Substitutions in an antibody Fv directed at an ACB domain-containing protein

The starting design is an antibody Fv of 221 residues, and it has no reliably modelled position on its target, an ACB domain-containing protein from Leotiomyceta. All structures and effects on binding described here are computed, not measured.

Target sequence: MVTQSEAFKKAAEESKQLTSKPSNEDLLEIYALYKIGTGEDVEKAPAPGGKAKLKAWQKAVDDGITVEQAQEKYVAKVEEMKTTYGFDANKQPEAVGQE

Starting design: VH: QVQLQQSDAELVKPGASVKISCKASGYTFTLQKIHWVKQKPEQGLEWIGYIYPLNGETKYNEKFKGKATLTADKSSSTAYMQLNSLTSEDSAVYFCKMGFRYYWGQGTTLTVSS VL: DIVMTQSQKFMSTSLGNRVSVTCKASQNVNDKLAWFQQKPGQSPKTLIYSADIRSSGVPDRFTGSGSGTDFTLTINNVQSEDLAEYFCQQYYNDPRTFGGGTKLEIK

Here is the predicted structure of the unmutated complex.
Amino acid sequence: MVTQSEAFKKAAEESKQLTSKPSNEDLLEIYALYKIGTGEDVEKAPAPGGKAKLKAWQKAVDDGITVEQAQEKYVAKVEEMKTTYGFDANKQPEAVGQE
Amino acid sequence: QVQLQQSDAELVKPGASVKISCKASGYTFTLQKIHWVKQKPEQGLEWIGYIYPLNGETKYNEKFKGKATLTADKSSSTAYMQLNSLTSEDSAVYFCKMGFRYYWGQGTTLTVSS
Amino acid sequence: DIVMTQSQKFMSTSLGNRVSVTCKASQNVNDKLAWFQQKPGQSPKTLIYSADIRSSGVPDRFTGSGSGTDFTLTINNVQSEDLAEYFCQQYYNDPRTFGGGTKLEIK
């Protein structure tokens, strides 16, 4: 079982409250960081309707990113995305690639 | 550079045990399963099982339960496979590999001979 | 156990040709299919994973296709260094199982 930092959990919630649609590149980046940060097994990835997600996830694993680093990088990236795409804590969550 | 370095070839007598090592470098050891594979010339490749160093989870091919024991040492980034009660049928090349798409180790030849 | 069948044990070709190596699973494995290359005297090397994704450093003349039960590794513009045995493996269900291999000879 992988421990998730409180900052990481908060960032995961906030990523659903962006006020404009992020680029596909940014969505793939936070997807890969989220999957590593939760300790999910890339070998168990679902059948691909999203091979771009699998490639991004696999690349981050290949680059040697640790669970702790992924959580830290996810927090930083979500903060950057709040600035780039806008953020509203009262917004109802939009779909974000966490699956 | 990702690398799996396996221990040297073994020549052992029937009934003995052997422990083969697989030292990983160049990646995050805990994030990838280490799989073990047996290769005999005329019988092809057989999956033995894996260990997931993140949580110590193991899975075994039923054929190898009781024959093989998989362990990992996070501090040395090394996975181990112990083979027990050796017979001539255990003579083979044994590989470790990480995940499904990374490099394989160089192989460890085990010869069980009287 | 899921049986992986490579119906051609041997294939022979000339430099520059295109060859296709087939692999059939006894039941659905979705896209959880890998291809490995083993050159004489060497350990295997992963070429393809998830049925059609090339591993890092693998030339783009190697392509994987298929899903479910029928899979193909295609080698375009065959080179002399492609002399090897090629194996498929499913990783959809345990025990993970390999095809019997296809040896490629180059004239």
């Amino acid at each position: 079982m992988v421990t998730q930092s409180e900052a990481f959990k908060k960032a995961a919630e906030e990523s659903k409250q962006l006020t404009s649609k992020p680029s596909n590149e940014d969505l793939l980046e936070i997807y890969a960081l989220y999957k590593i940060g939760t300790g999910e097994d890339v070998e168990k990835a679902p059948a691909p309707g999203g091979k771009a997600k699998l490639k991004a996830w696999q690349k981050a694993v290949d680059d040697g990113i640790t669970v702790e680093q992924a959580q830290e990088k996810y927090v930083a990236k979500v903060e950057e995305m709040k600035t780039t795409y806008g953020f509203d804590a009262n917004k109802q969550p939009e779909a974000v690639g966490q699956e | 550079q990702v690398q799996l370095q396996q221990s040297d070839a073994e020549l052992v007598k029937p009934g003995a045990s052997v422990k083969i090592s697989c030292k990983a470098s160049g990646y995050t050891f805990t994030l990838q399963k280490i799989h073990w594979v047996k290769q005999k010339p005329e019988q092809g490749l057989e999956w033995i099982g894996y260990i997931y160093p993140l949580n110590g989870e193991t899975k075994y091919n039923e054929k190898f339960k009781g024959k093989a024991t998989l362990t990992a040492d996070k501090s040395s980034s090394t996975a181990y496979m112990q083979l027990n009660s050796l017979t001539s049928e255990d003579s083979a090349v044994y590989f470790c590999k990480m995940g499904f798409r990374y490099y394989w180790g160089q192989g460890t030849t085990l010869t069980v001979s009287s | 156990d899921i049986v992986m069948t490579q119906s051609q044990k041997f294939m022979s070709t000339s430099l520059g040709n295109r060859v296709s190596v087939t692999c059939k699973a006894s039941q659905n494995v979705n896209d959880k299919l890998a291809w490995f290359q083993q050159k004489p005297g060497q350990s295997p090397k992963t070429l393809i994973y998830s049925a059609d994704i090339r591993s890092s450093g693998v030339p783009d003349r190697f392509t994987g296709s298929g899903s479910g039960t029928d899979f193909t590794l295609t080698i375009n513009n065959v080179q002399s260094e492609d002399l090897a045995e090629y194996f498929c493996q499913q990783y959809y269900n345990d025990p993970r199982t390999f095809g019997g291999g296809t040896k490629l000879e180059i004239k």

Heavy-chain residues carry the prefix H:, light-chain residues carry L:, and residues without a prefix belong to the target. Numbering runs sequentially along each chain and follows no antibody convention. Each variant is made from the best design so far and compared with it.

1. The substitution H:Arg101 to Leu replaces a positive charge in CDR-H3 with a hydrophobic group. With the starting design unplaced, the arginine has no known partner. Predicted binding by the variant resembles that of the starting design. Its position on the target is just as uncertain, and the arginine stays.

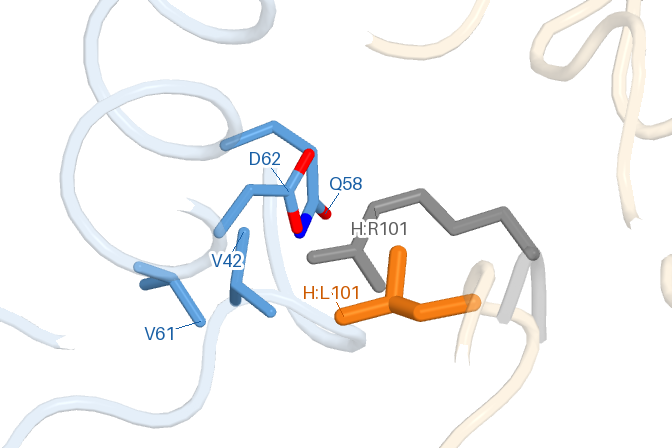
H:Arg101 to Leu with target Val42, Gln58, Val61 and Asp62; in the close-ups, the old side chain is gray, the new one orange and the target's residues blue. Only one of the repeated predictions is pictured each time, with dashes for its possible hydrogen bonds; only those that persist from model to model count as bonds in the text.

2. Next door in CDR-H3, H:Phe100 to Lys exchanges an aromatic ring, also without assignable contacts, for a flexible, charged chain. Carrying this substitution, the binder is predicted to form a weaker interaction than the starting design does. No dependable complex emerges, so the idea that this position prefers a ring is only a guess. The lysine is dropped.

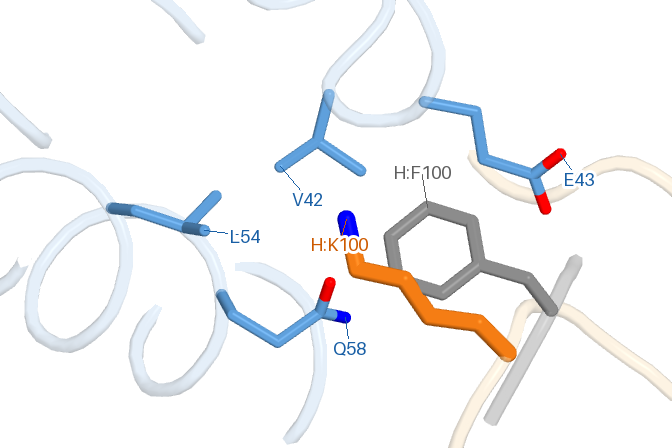
H:Phe100 to Lys with target Val42, Glu43, Leu54 and Gln58.

3. L:Tyr49 to Leu removes a ring from the framework just before CDR-L2, where no contact can yet be identified. The substitution leaves predicted binding essentially unchanged. The variant also lacks a settled position, so the comparison says little about what the tyrosine might do in an interface. It is not adopted.

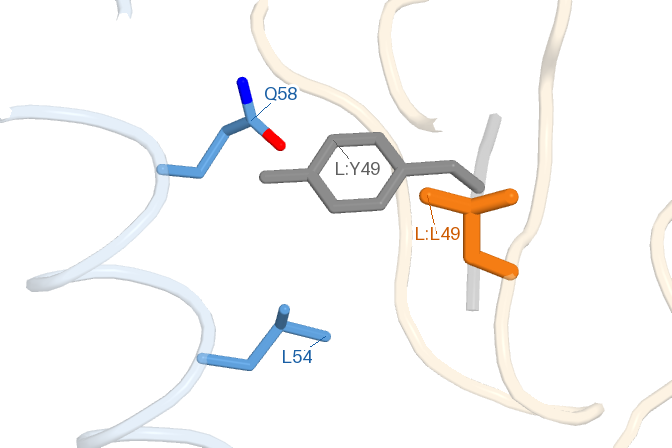
L:Tyr49 to Leu with target Leu54 and Gln58.

4. H:Phe100 to Tyr keeps the CDR-H3 ring, whose partners remain unknown, and adds a hydroxyl. This is expected to leave the complex about as strong as before. The placement is still uncertain, but tolerance of tyrosine where lysine fares worse fits a preference for an aromatic side chain. The starting design stands.

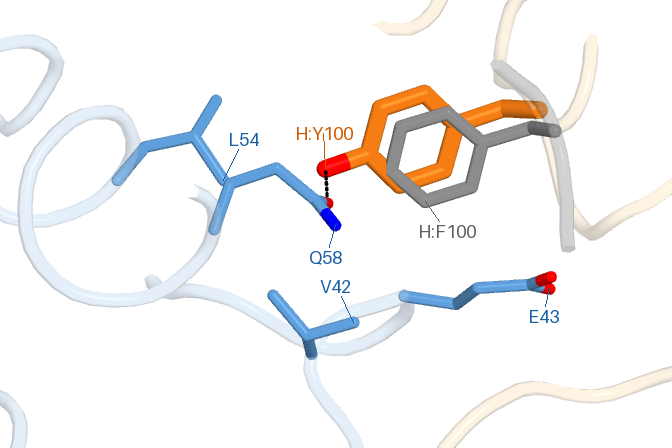
H:Phe100 to Tyr with target Val42, Glu43, Leu54 and Gln58.

5. This variant combines H:Tyr52 to His in CDR-H2, H:Phe100 to Arg in CDR-H3 and L:Ser50 to Asp in CDR-L2. None of the original residues has an established contact. According to the prediction, the variant binds worse than the starting design. A positive charge at H:100 again accompanies a loss, but with simultaneous changes and no trustworthy structure, no single substitution can be blamed. All are discarded.

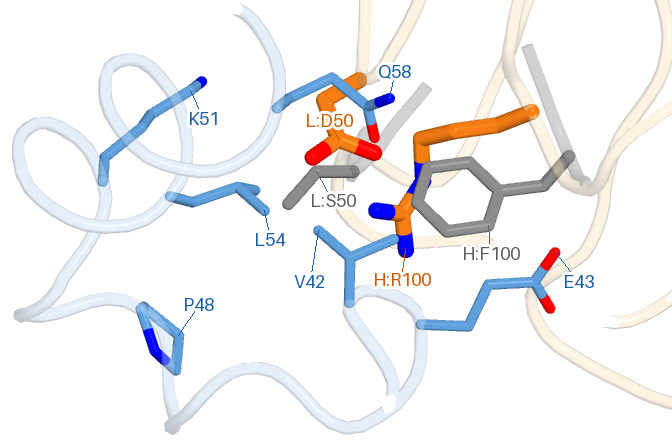
H:Phe100 to Arg and L:Ser50 to Asp with target Val42, Glu43, Pro48, Lys51, Leu54 and Gln58.

6. H:Gly99 to Asn adds a polar side chain in CDR-H3, at a position with no known contact. Modelled binding by the variant is similar to that of the starting design. The Fv still finds no definite site, and the glycine is retained.

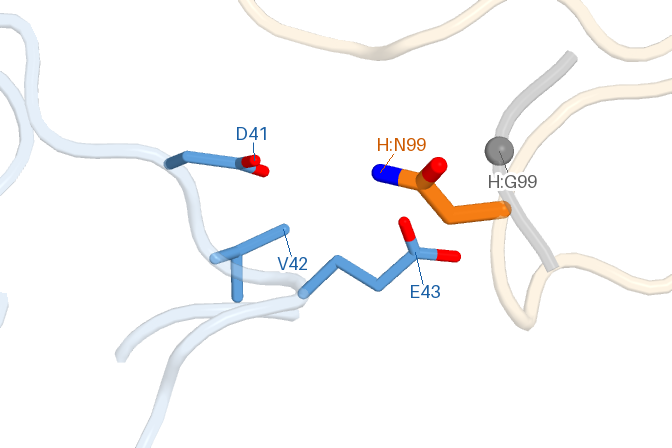
H:Gly99 to Asn with target Asp41, Val42 and Glu43.

7. In CDR-H1, H:Leu31 to Ile moves a side-chain branch, and H:Lys33 to Tyr trades a positive charge for a ring. Neither original residue has a defined partner. Carrying both, the binder has a weaker predicted interaction than the starting design. No reliable contacts are available to explain this or to separate the substitutions, and neither is kept.

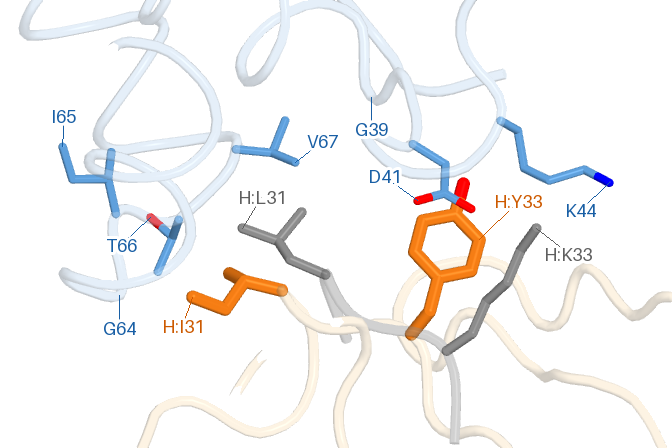
H:Lys33 to Tyr and H:Leu31 to Ile with target Gly39, Asp41, Lys44, Gly64, Ile65, Thr66 and Val67.

8. H:Lys33 to Arg keeps the positive charge at this CDR-H1 position, still without known partners, but carries it on a guanidinium group. The substitution greatly strengthens predicted binding. The Fv now takes up a defined position, with H:Arg33 lying against Asp41 and Glu43 and forming salt bridges to both. Since lysine has the same charge, the advantage probably comes from geometry: arginine reaches farther, and its broad, flat tip can engage neighboring carboxylates together. This variant becomes the best design so far.

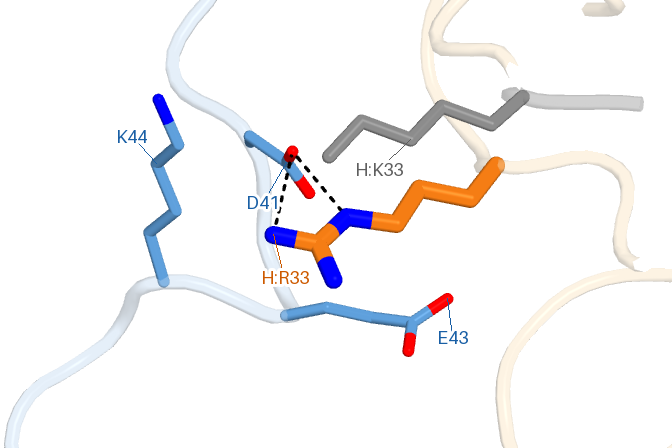
H:Lys33 to Arg with target Asp41, Glu43 and Lys44.

9. H:Tyr52 to Phe is paired with H:Phe100 to Tyr. In CDR-H2, H:Tyr52 rests on Asp41 and hydrogen-bonds to the backbone of the target loop at Gly39 and Glu40; in CDR-H3, H:Phe100 lies against Glu43 and Leu54. Together, the substitutions are expected to strengthen the complex. H:Phe52 gives up the hydrogen bonds but stays on Asp41, while H:Tyr100 keeps the same partners as the phenylalanine. These contacts do not explain the gain. The tyrosine substitution made no difference in variant 4, but that design had no settled position, so the credit remains undivided. Both are carried forward.

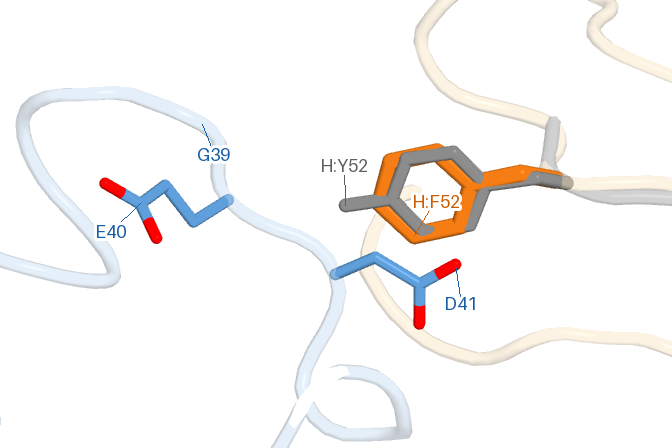
H:Tyr52 to Phe with target Gly39, Glu40 and Asp41.

10. H:Leu31 to Ile is now tested alone. The CDR-H1 leucine sits in a largely hydrophobic patch formed by Ile36, Gly39, Val61 and Val67. According to the prediction, the variant binds worse than the best design so far. Isoleucine keeps Ile36 and Val61 but loses Gly39 and Val67, and H:Thr28 no longer rests on Gly64. The two side chains are equally large and similarly hydrophobic, so shape is the likely cause: branching next to the backbone seems to fit this patch less well. Leucine stays.

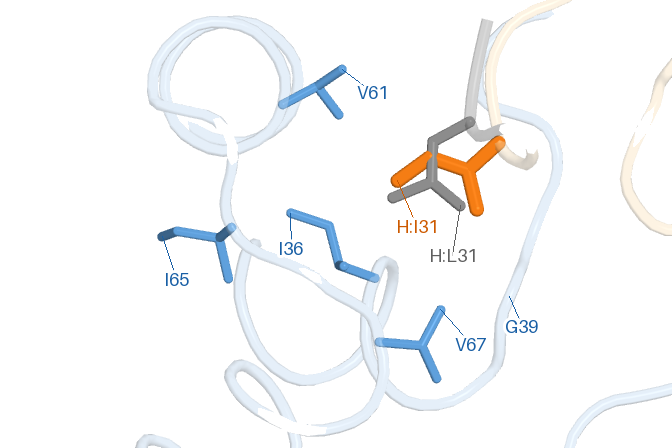
H:Leu31 to Ile with target Ile36, Gly39, Val61, Ile65 and Val67.

11. H:Arg101 to Ser shortens a CDR-H3 residue that lies against Gln58 and forms a salt bridge with Asp62. Predicted binding by the variant surpasses that of the best design so far. Serine hydrogen-bonds to Asp62, H:Tyr100 gains contact with Gln58, and L:Tyr49 gains contact with Leu54. The bridge from H:Arg33 to Glu43, which comes and goes between models, reappears, while H:Leu31 loses Val61. A small polar residue may let the nearby rings settle against the target helix while still satisfying Asp62, something the leucine of variant 1 could not offer. The serine is kept.

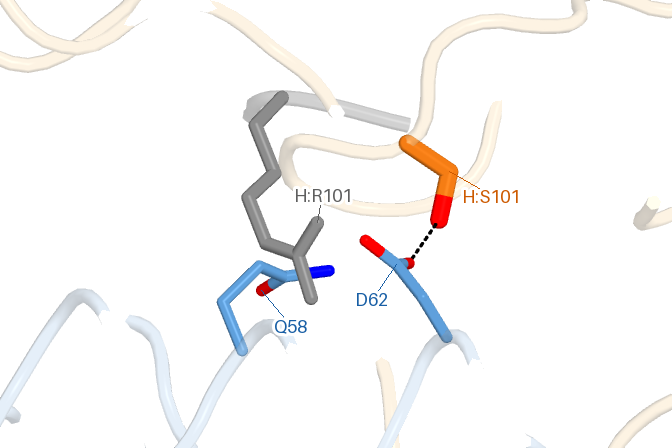
H:Arg101 to Ser with target Gln58 and Asp62, the old binder superimposed on the new pose.

12. H:Tyr27 to Asn replaces a CDR-H1 ring that only grazes Val61 and Gly64. Carrying this substitution, the binder forms a predicted interaction that roughly matches that of the best design so far. Asparagine lies against Thr66, H:Leu31 regains Val61, and L:Ser56 comes to rest on Asp62. These added contacts bring no clear benefit, which suggests that H:27 is peripheral. The tyrosine remains.

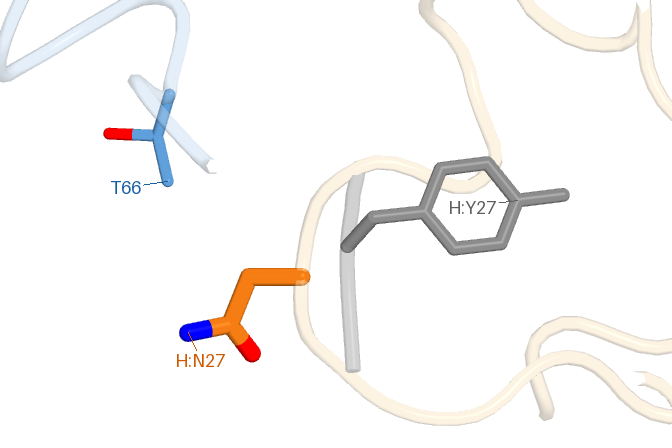
H:Tyr27 to Asn with target Thr66, the old binder superimposed on the new pose.

13. L:Tyr49 to Phe is combined with L:Ser50 to Asn. The framework tyrosine lies on Leu54 and Gln58, and the CDR-L2 serine makes a backbone hydrogen bond with Lys51. The pair leaves computed binding about the same. Phenylalanine preserves the ring's contacts, asparagine keeps the hydrogen bond and adds contact with Leu54, and H:Tyr100 reaches Val42. The tyrosine's hydroxyl thus appears dispensable, unless the two substitutions offset each other. Neither is adopted.

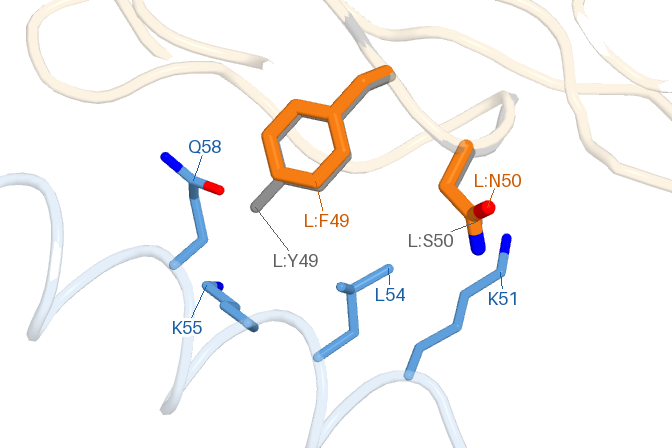
L:Tyr49 to Phe and L:Ser50 to Asn with target Lys51, Leu54, Lys55 and Gln58.

14. L:Tyr49 to Leu repeats the substitution of variant 3, now in a design whose tyrosine lies on Leu54 and Gln58. It is expected to weaken the complex. Leucine makes no lasting contact with the target, and H:Ser101 loses its hydrogen bond to Asp62. Taken with variant 13, this suggests that the position needs the reach and flat face of a ring. The earlier neutral result probably reflects the lack of a defined interface to disturb. The tyrosine is retained.

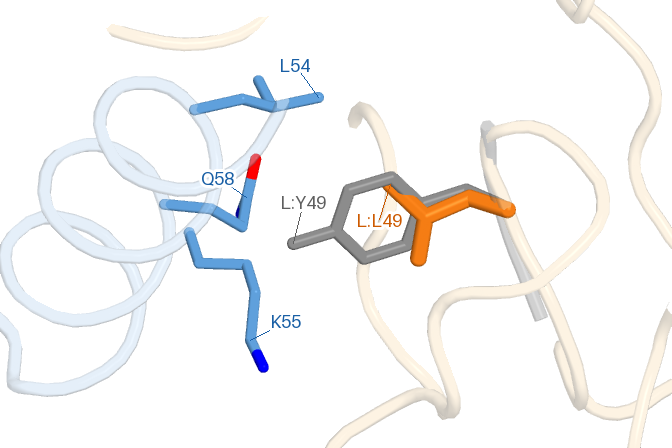
L:Tyr49 to Leu with target Leu54, Lys55 and Gln58.

15. H:Tyr27 to Trp enlarges the CDR-H1 ring that brushes Val61 and Gly64. According to the prediction, the variant binds much like the best design so far. Tryptophan only skims Gly64; elsewhere, H:Tyr100 gains Val42 and H:Arg33 loses its bridge to Glu43. With both a smaller and a larger residue tolerated, H:27 seems to contribute little. The substitution is set aside.

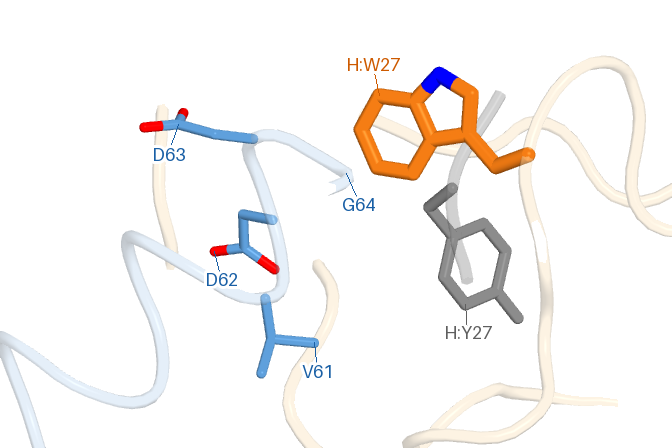
H:Tyr27 to Trp with target Val61, Asp62, Asp63 and Gly64.

16. This variant combines H:Tyr102 to Pro in CDR-H3, L:Lys32 to Ser in CDR-L1 and L:Ser56 to Arg in CDR-L2. The first two original residues have no lasting contact with the target, and L:Ser56 only just reaches Asp62. Predicted binding by the variant exceeds that of the best design so far. L:Arg56 lies against Asp62 and forms a salt bridge with Asp63, H:Tyr100 gains Val42, and H:Ser101 adds a hydrogen bond to Gln58. The new proline and serine stay clear of the target. A long, positive side chain suits this acidic end of the helix, but proline could also help by shaping CDR-H3, and no variant separates the effects. All three are kept.

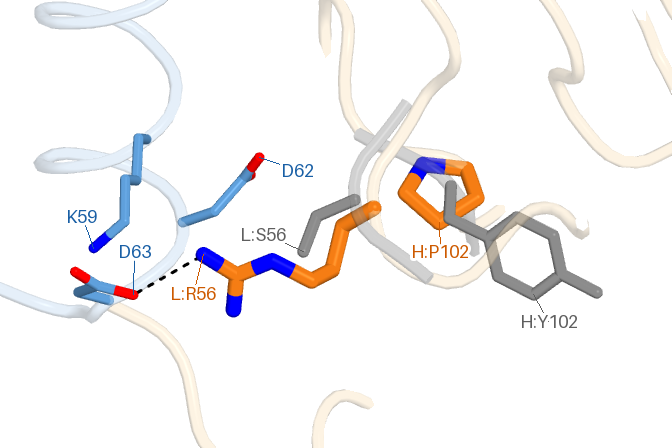
L:Ser56 to Arg and H:Tyr102 to Pro with target Lys59, Asp62 and Asp63.

Variant 16 is the best design overall, with a confidently modelled interface and far stronger predicted binding than the start. It carries H:Arg33, H:Phe52, H:Tyr100, H:Ser101, H:Pro102, L:Ser32 and L:Arg56.

Final design: VH: QVQLQQSDAELVKPGASVKISCKASGYTFTLQRIHWVKQKPEQGLEWIGYIFPLNGETKYNEKFKGKATLTADKSSSTAYMQLNSLTSEDSAVYFCKMGYSPYWGQGTTLTVSS VL: DIVMTQSQKFMSTSLGNRVSVTCKASQNVNDSLAWFQQKPGQSPKTLIYSADIRSRGVPDRFTGSGSGTDFTLTINNVQSEDLAEYFCQQYYNDPRTFGGGTKLEIK

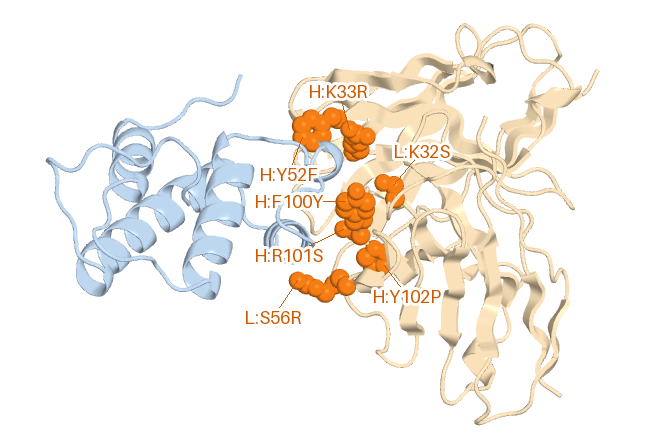
The whole final complex, with the target pale blue, the binder pale orange and the side chains that differ from the start as orange spheres.

The predictions favor a binder that matches the target's separate patches of charge. The clearest preference is for arginine at H:33, facing Asp41 and Glu43, with H:His35 and L:Arg96 also engaging Glu43. L:Arg56 meets the acidic patch at Asp62 and Asp63. Acidic residues answer the target's lysines, L:Asp31 and L:Asp52 at Lys51 and H:Glu57 at Lys44, although these pairings are not tested by substitution and H:Glu57 also lies near the like charge of Asp41.

Between the charges, the models favor aromatic rings at H:100 and L:49, covering Leu54 and Gln58, and a small hydrogen-bonding residue at H:101, facing Gln58 and Asp62. Phenylalanine serves at H:52 against Asp41, and H:27 tolerates varied side chains. The predictions argue against isoleucine at H:31, leucine at L:49, lysine at H:33 and a bulky arginine at H:101, and, on weaker evidence from designs with no settled position, against a positive charge at H:100.